# Side-chain swaps in a nanobody against a mannose-6-phosphate isomerase domain protein

The target is a mannose-6-phosphate isomerase type II C-terminal domain-containing protein.

Target sequence: MTPFKRNIETFTVERPWGRFEQFTQNEVTTVKLHFIEPNKSLSLQYHNHRDELWHIVSGYPILTIGENKINAKPGDEFMIAKLEKHRIEAKDDVVQLLEISYDNNFDEEDIIRIEDKYGRA

Starting nanobody, numbered sequentially along the chain: QVQLVESGGGLVQAGGSLRLSCAASGRTFIIMKRGWFRQAPGKEREFVAAIGKLFGRTYYADSVKGRFTISRDNAKNTVYLQMNSLKPEDTAVYYCAAALRGTSDVGEEAFDYWGQGTQVTVSS

In silico complex, binder last:
Amino acid sequence: MTPFKRNIETFTVERPWGRFEQFTQNEVTTVKLHFIEPNKSLSLQYHNHRDELWHIVSGYPILTIGENKINAKPGDEFMIAKLEKHRIEAKDDVVQLLEISYDNNFDEEDIIRIEDKYGRA
Amino acid sequence: QVQLVESGGGLVQAGGSLRLSCAASGRTFIIMKRGWFRQAPGKEREFVAAIGKLFGRTYYADSVKGRFTISRDNAKNTVYLQMNSLKPEDTAVYYCAAALRGTSDVGEEAFDYWGQGTQVTVSS
């Protein structure tokens, strides 16, 4: 028997008025909207048990995902795998980041901070 | 680390068809967009087609719309380019590409990983 893999199942449906894009259906998720003030950042961190979908709602942040640094803009989407180091940093604008975490037993303390400008690491 | 390997290139007569494959390996879970570019001798590399991970949205260069179809097989981590009604001007090295960013941007700068390329030659 093949082990069950967690695949994030997303889809779009076209309608006469436009379309919708669906990120989850009957999946246990935790959804957060982050507001990151200018010149502030989250810690460089990873999680042991969750994958995250990031959608940039507003702002022009710098993302670190693994060894990649990316200048992002509104509408950009990213996947953050478990165990993948990541960080988001606001530049001159407030950043609004929509985070969908896929984990049946979400734990806010499931965080390993590698680098933290605010002394929490 | 993501590695991309193209296959399926070759020689085909005008009006014919060819299907390219691009297998991905490594940390593919973080790839949000897959695409194809091509470069003819003496020309800049140009966008051909792309497909997004989340919603399967497809994008095509005007020069290939209606003739080429991009598709994917997620179980094999593979994307395909079905090329129909081929013309001599489709002759090029075809490169697959992958992006960490899910966006409608289809310029070369929007893609982070590239394959080695496969030659497609369309004879008159």

All structures and binding changes described here are computed predictions, not experimental observations.

1. R57S+R101F ranks lower than the starting nanobody. In the starting model, binder R57 in CDR2 forms a salt bridge with target E21, while binder R101 in CDR3 pairs with target D76 and lies against F78. Neither replacement can keep a salt bridge, which may explain the drop, though the variant has no reliable pose to confirm it.

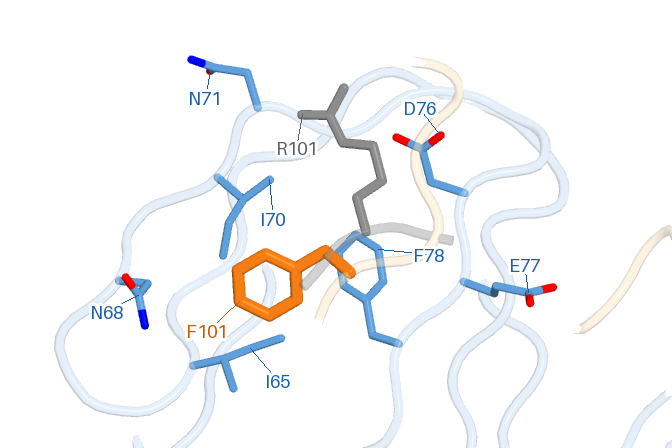
R101F near target I70, D76 and F78, with the old side chain gray, the new one orange and target residues blue. These views use one predicted model apiece and draw its polar contacts as dashes; only those that persist from model to model count as bonds in the text.

2. F29L+L54I+R101G is expected to be a much weaker binder than the start. Binder F29 in CDR1 rests on target D51, M79 and A81, and binder L54 in CDR2 on target T10, L53 and E77. The swaps shrink the first side chain, move the branch point of the second and remove that of R101 altogether. Poorer packing is plausible, but the new contacts cannot be established.

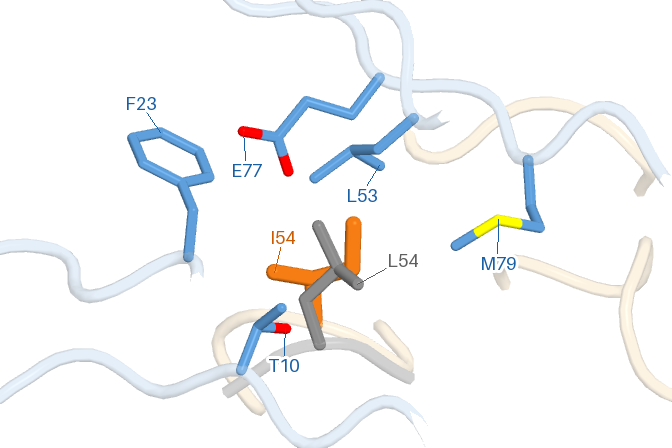
L54I beside target T10, L53 and E77.

3. With R57S+R101Y+T103R, the modelled interface deteriorates sharply. Binder T103 in CDR3 normally hydrogen-bonds to target K73 and D76, so arginine here could bring a positive charge close to that lysine. The salt bridges from binder positions 57 and 101 also go. The pose is uncertain, and no single swap can be blamed.

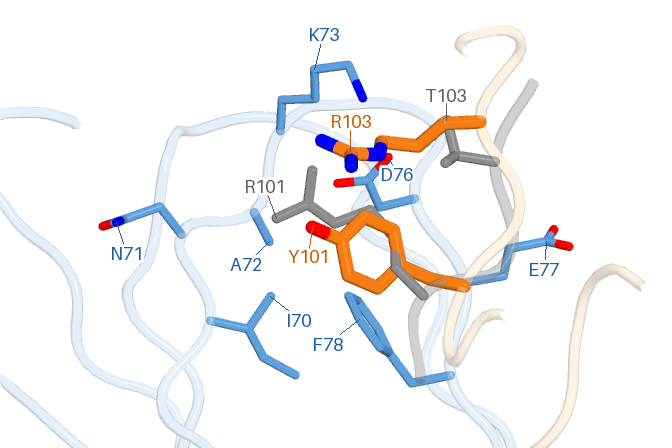
R101Y and T103R near target K73, D76 and F78.

4. F29N+G102Y+D105S ranks far below the start and yields no dependable pose. Binder G102 makes a backbone-to-backbone hydrogen bond with target E77, a close approach that may leave little room for a ring. Serine also gives up the salt bridge from binder D105 to target K73, and asparagine replaces the aromatic surface at position 29.

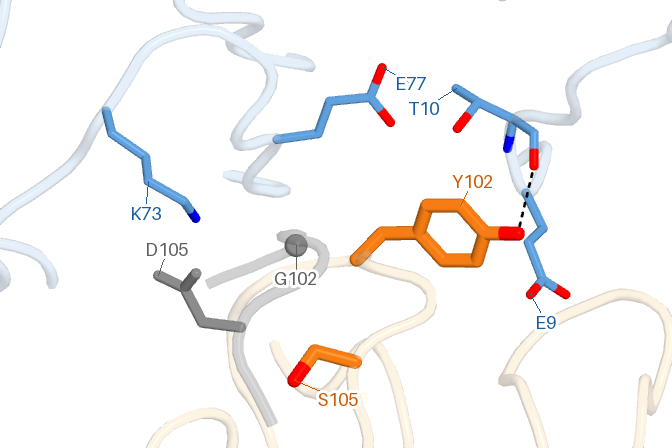
G102Y and D105S with target T10, K73 and E77.

5. I30V+L100W is expected to hurt considerably. Binder I30 in CDR1 only grazes target M79 and A81, whereas binder L100 in CDR3 sits against target N68 and I70. Tryptophan may be too bulky for that spot, although the model cannot place the variant well enough to tell.

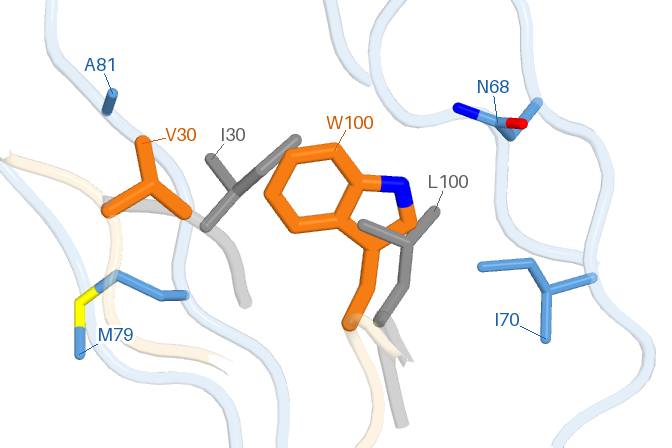
L100W and I30V overlaid on the earlier pose, near target N68, I70, M79 and A81.

6. For I30S+K53R+E109S, the ranking is much worse than for the start. Binder I30 and K53 touch the target only lightly, the latter at T10 and M79, and binder E109 has no lasting partner. The original contacts do not explain so large a loss, and no credible new pose emerges.

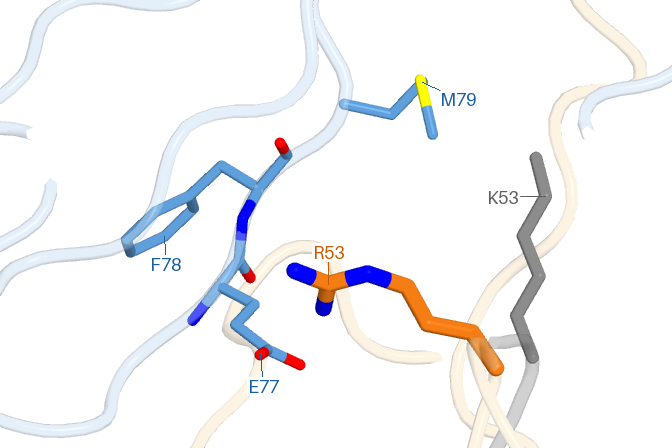
K53R superimposed on the earlier pose, beside target E77, F78 and M79.

7. I30R+K53V ranks higher than the start and becomes the current lead. Where isoleucine hardly reached the target, binder R30 forms a salt bridge with target E84 and hydrogen-bonds to N68 and the backbone of I65. Its length and positive charge appear to suit this polar patch. Binder V53 makes no steady contact, while nearby F55 gains a backbone hydrogen bond to target T12. Arginine is the more visible contributor, but the swaps are not tested separately.

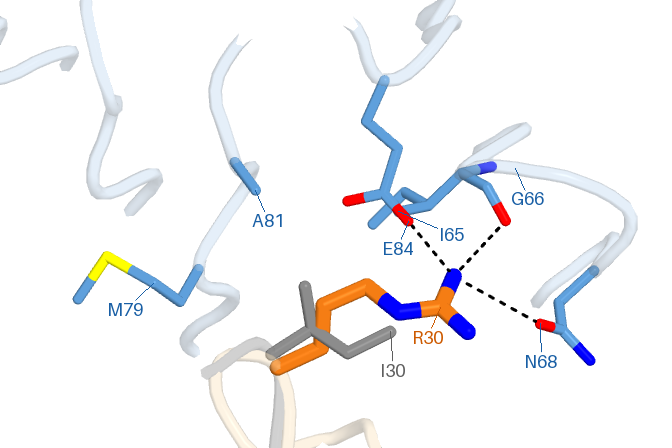
I30R among target I65, N68 and E84.

8. Adding F55I+R101S to the current lead is expected to hurt badly. Binder F55 in CDR2 spreads across target T10, F11, E21, Q22 and F23, a surface that isoleucine may cover less well than a flat ring. Serine at binder position 101 is probably too short to retain the packing on target F78. Both explanations are tentative because the pose is unresolved.

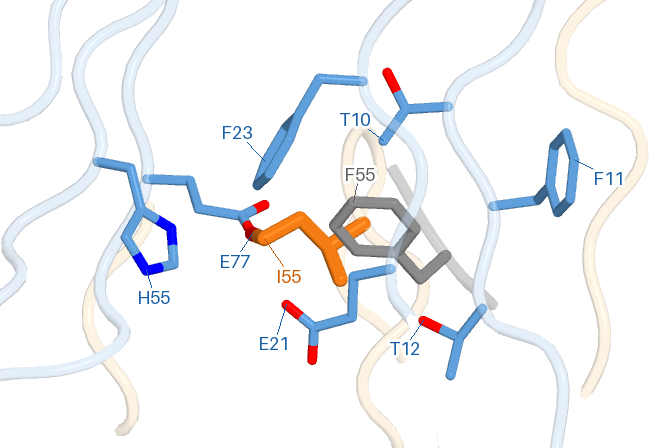
F55I near target F11, E21 and F23.

9. R27K+R57G+R101P ranks far lower than the current lead and cannot be positioned with confidence. Binder R27 in CDR1 has no stable partner in the lead, but glycine at 57 removes salt bridges to target E21 and E77. Proline at 101 gives up the pairing with target D76 and may distort the loop beside binder G102.

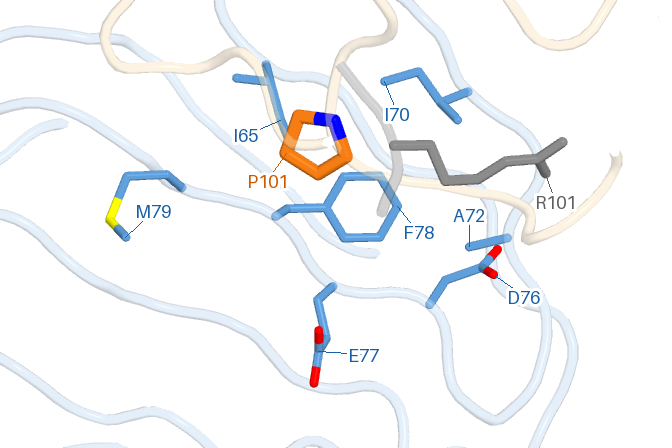
R101P laid over the earlier pose, near target I70, D76 and F78.

10. The modelled interface deteriorates markedly with L100H+D105F. A more polar ring replaces the binder leucine that touches target N68 and I70, and a hydrophobic ring replaces the aspartate paired with target K73. Either could be a chemical mismatch, but there is no trustworthy pose to distinguish them.

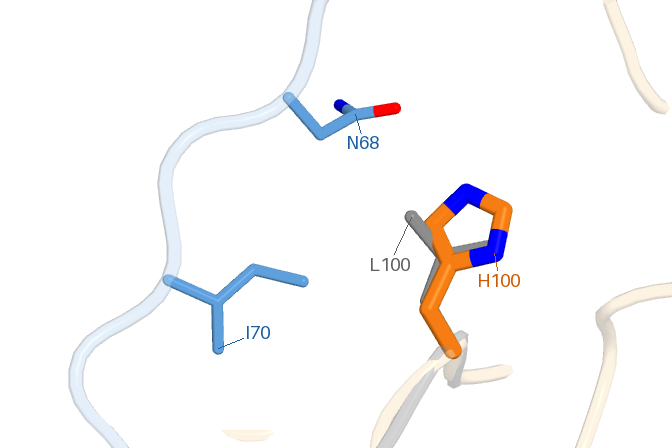
L100H overlaid on the earlier pose, next to target N68 and I70.

11. F29D+L100I+R101Y is expected to be a much stronger binder and takes over as the current lead, retaining R30 and V53. Binder Y101 trades the salt bridge with target D76 for packing on I65 and I70, keeps F78 and hydrogen-bonds to N68. A ring tipped with a hydroxyl seems well matched to this hydrophobic patch with a polar rim.

The pose also shifts toward the target's N-terminal residues. Binder D29 leaves target D51, M79 and A81 to hydrogen-bond with the backbone of F4, and binder I100 moves from target N68 and I70 onto M1. Binder R27 and R30 gain hydrogen bonds to the backbone of target M1 and T2, respectively, while binder D105 loses its salt bridge to target K73. R101Y also appears in design 3, which ranks poorly, so the gain belongs to the combination.

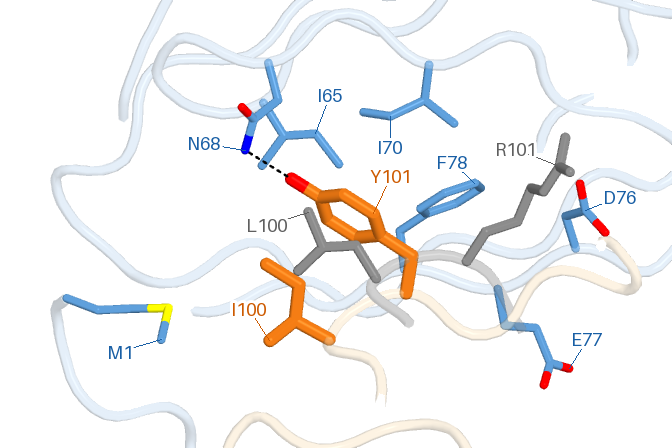
R101Y and L100I with target M1, I65, N68, I70 and F78.

12. R27W+R30K+Y101D ranks much worse than the current lead. Binder W27 loses the hydrogen bond to target M1. Binder K30 keeps the salt bridge to target E84 but drops arginine's contacts with M1, T2, F4 and M79, suggesting that charge alone cannot replace the broad guanidinium group. Binder D101 retains only target F78, and the bond from binder D29 to target F4 disappears as well.

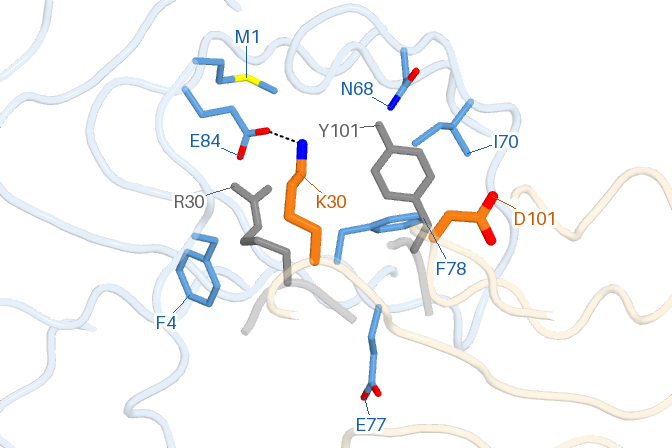
R30K and Y101D near target F4, I70, F78 and E84.

13. R30G+G102V is expected to weaken binding greatly, and its pose is doubtful. Glycine strips away the binder side chain that links the target's N-terminal residues with M79 and E84. Valine, branched close to the main chain, may crowd the backbone pairing between binder position 102 and target E77.

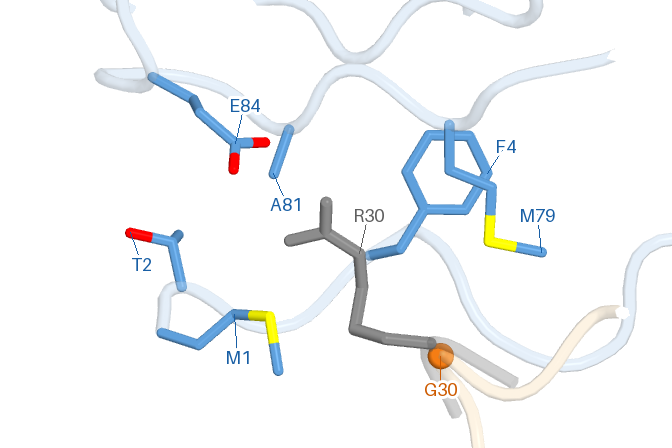
R30G superimposed on the earlier pose, among target M1, T2, F4, M79 and E84.

14. F55Y+R57T+G102A falls far below the current lead in the ranking. Binder position 55 gains a hydroxyl within its packing site around target F11 and F23, and position 102 gains a methyl group beside target E77. Threonine at 57 cannot keep the salt bridges to target E21 and E77. With no convincing pose, the cost of the small additions cannot be separated from that of the lost charge.

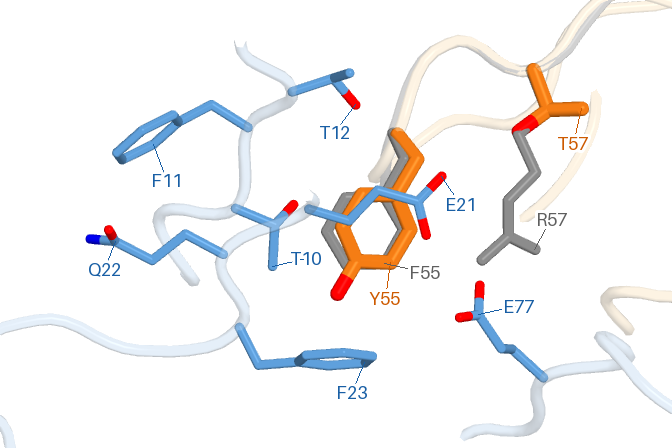
F55Y and R57T laid over the earlier pose, near target F11, E21, F23 and E77.

15. With D29S+Y101I+Y113F, the modelled interface deteriorates substantially. Binder S29 loses the hydrogen bond to target F4 and merely brushes M79 and A81. Binder I101 lies against target I70, D76 and F78 but misses I65 and N68, and binder F113 in CDR3 loses a faint contact with target M1. The pose shifts, with binder R27 and R30 releasing target M1 and T2 and R30 returning to I65. This suggests that the N-terminal contacts depend on several binder residues acting together.

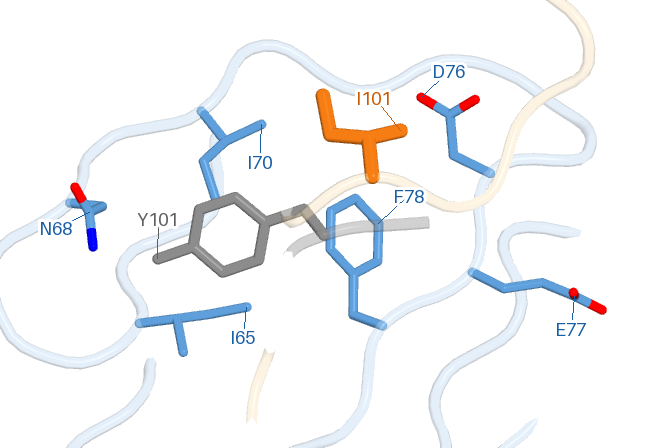
Y101I beside target I65, N68, I70 and F78.

16. D29E+M32I+R57K is expected to be a far weaker binder than the current lead. Glutamate lengthens the binder side chain bonded to target F4, and isoleucine replaces the flexible CDR1 methionine lying along target E77, F78 and M79. Lysine keeps the charge at binder position 57 but may not span target E21, E77 and G75 as arginine does. No reliable pose is available, though the result suggests that shape matters even when charge and hydrophobicity are preserved.

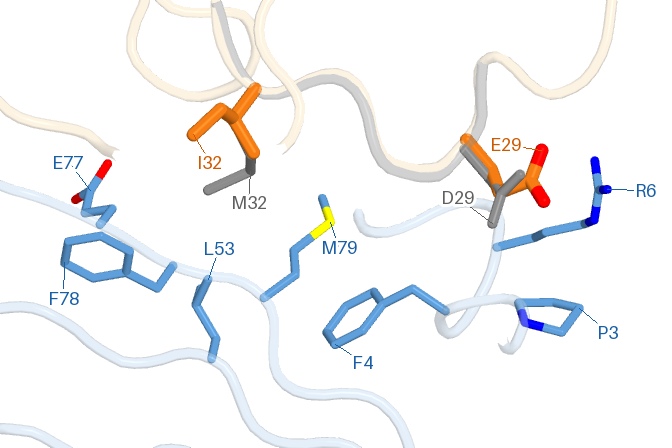
M32I and D29E overlaid on the earlier pose, near target F4, E77, F78 and M79.

The best overall is design 11, which carries F29D+I30R+K53V+L100I+R101Y. It ranks far higher than the start, and its predicted interface is moderately confident.

Final sequence: QVQLVESGGGLVQAGGSLRLSCAASGRTDRIMKRGWFRQAPGKEREFVAAIGVLFGRTYYADSVKGRFTISRDNAKNTVYLQMNSLKPEDTAVYYCAAAIYGTSDVGEEAFDYWGQGTQVTVSS

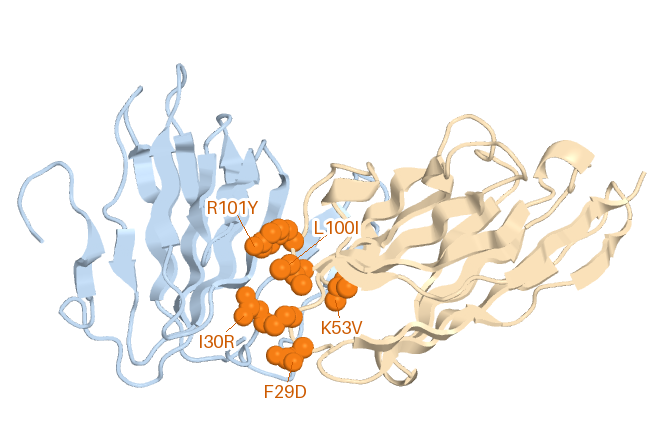
The whole final complex, with the target pale blue, the binder pale orange and side chains that differ from the start as orange spheres.

Against this target, the predictions favor a binder that covers the strand around target E77, F78 and M79 and reaches out on both sides. At the centre, binder M32 supplies flexible hydrophobic packing, G102 pairs with the target backbone, and Y101 offers a ring for target I65, I70 and F78 and a hydroxyl for N68. Binder T103 and S104 add small polar side chains near target D76 and K73. On one side, binder L54 and F55 provide aliphatic and aromatic packing around target T10 and F23, with R57 pairing with target E21 and E77. On the other, binder R27, D29 and R30 hydrogen-bond to the target's N-terminal backbone, I100 rests on target M1, and R30 also pairs with target E84.

The predictions disfavor combinations that replace binder R57, F55 or G102, shorten R30, exchange Y101 for aspartate or isoleucine, or put a ring at position 100. Because every design changes several residues at once, these preferences are better supported as a set than one position at a time.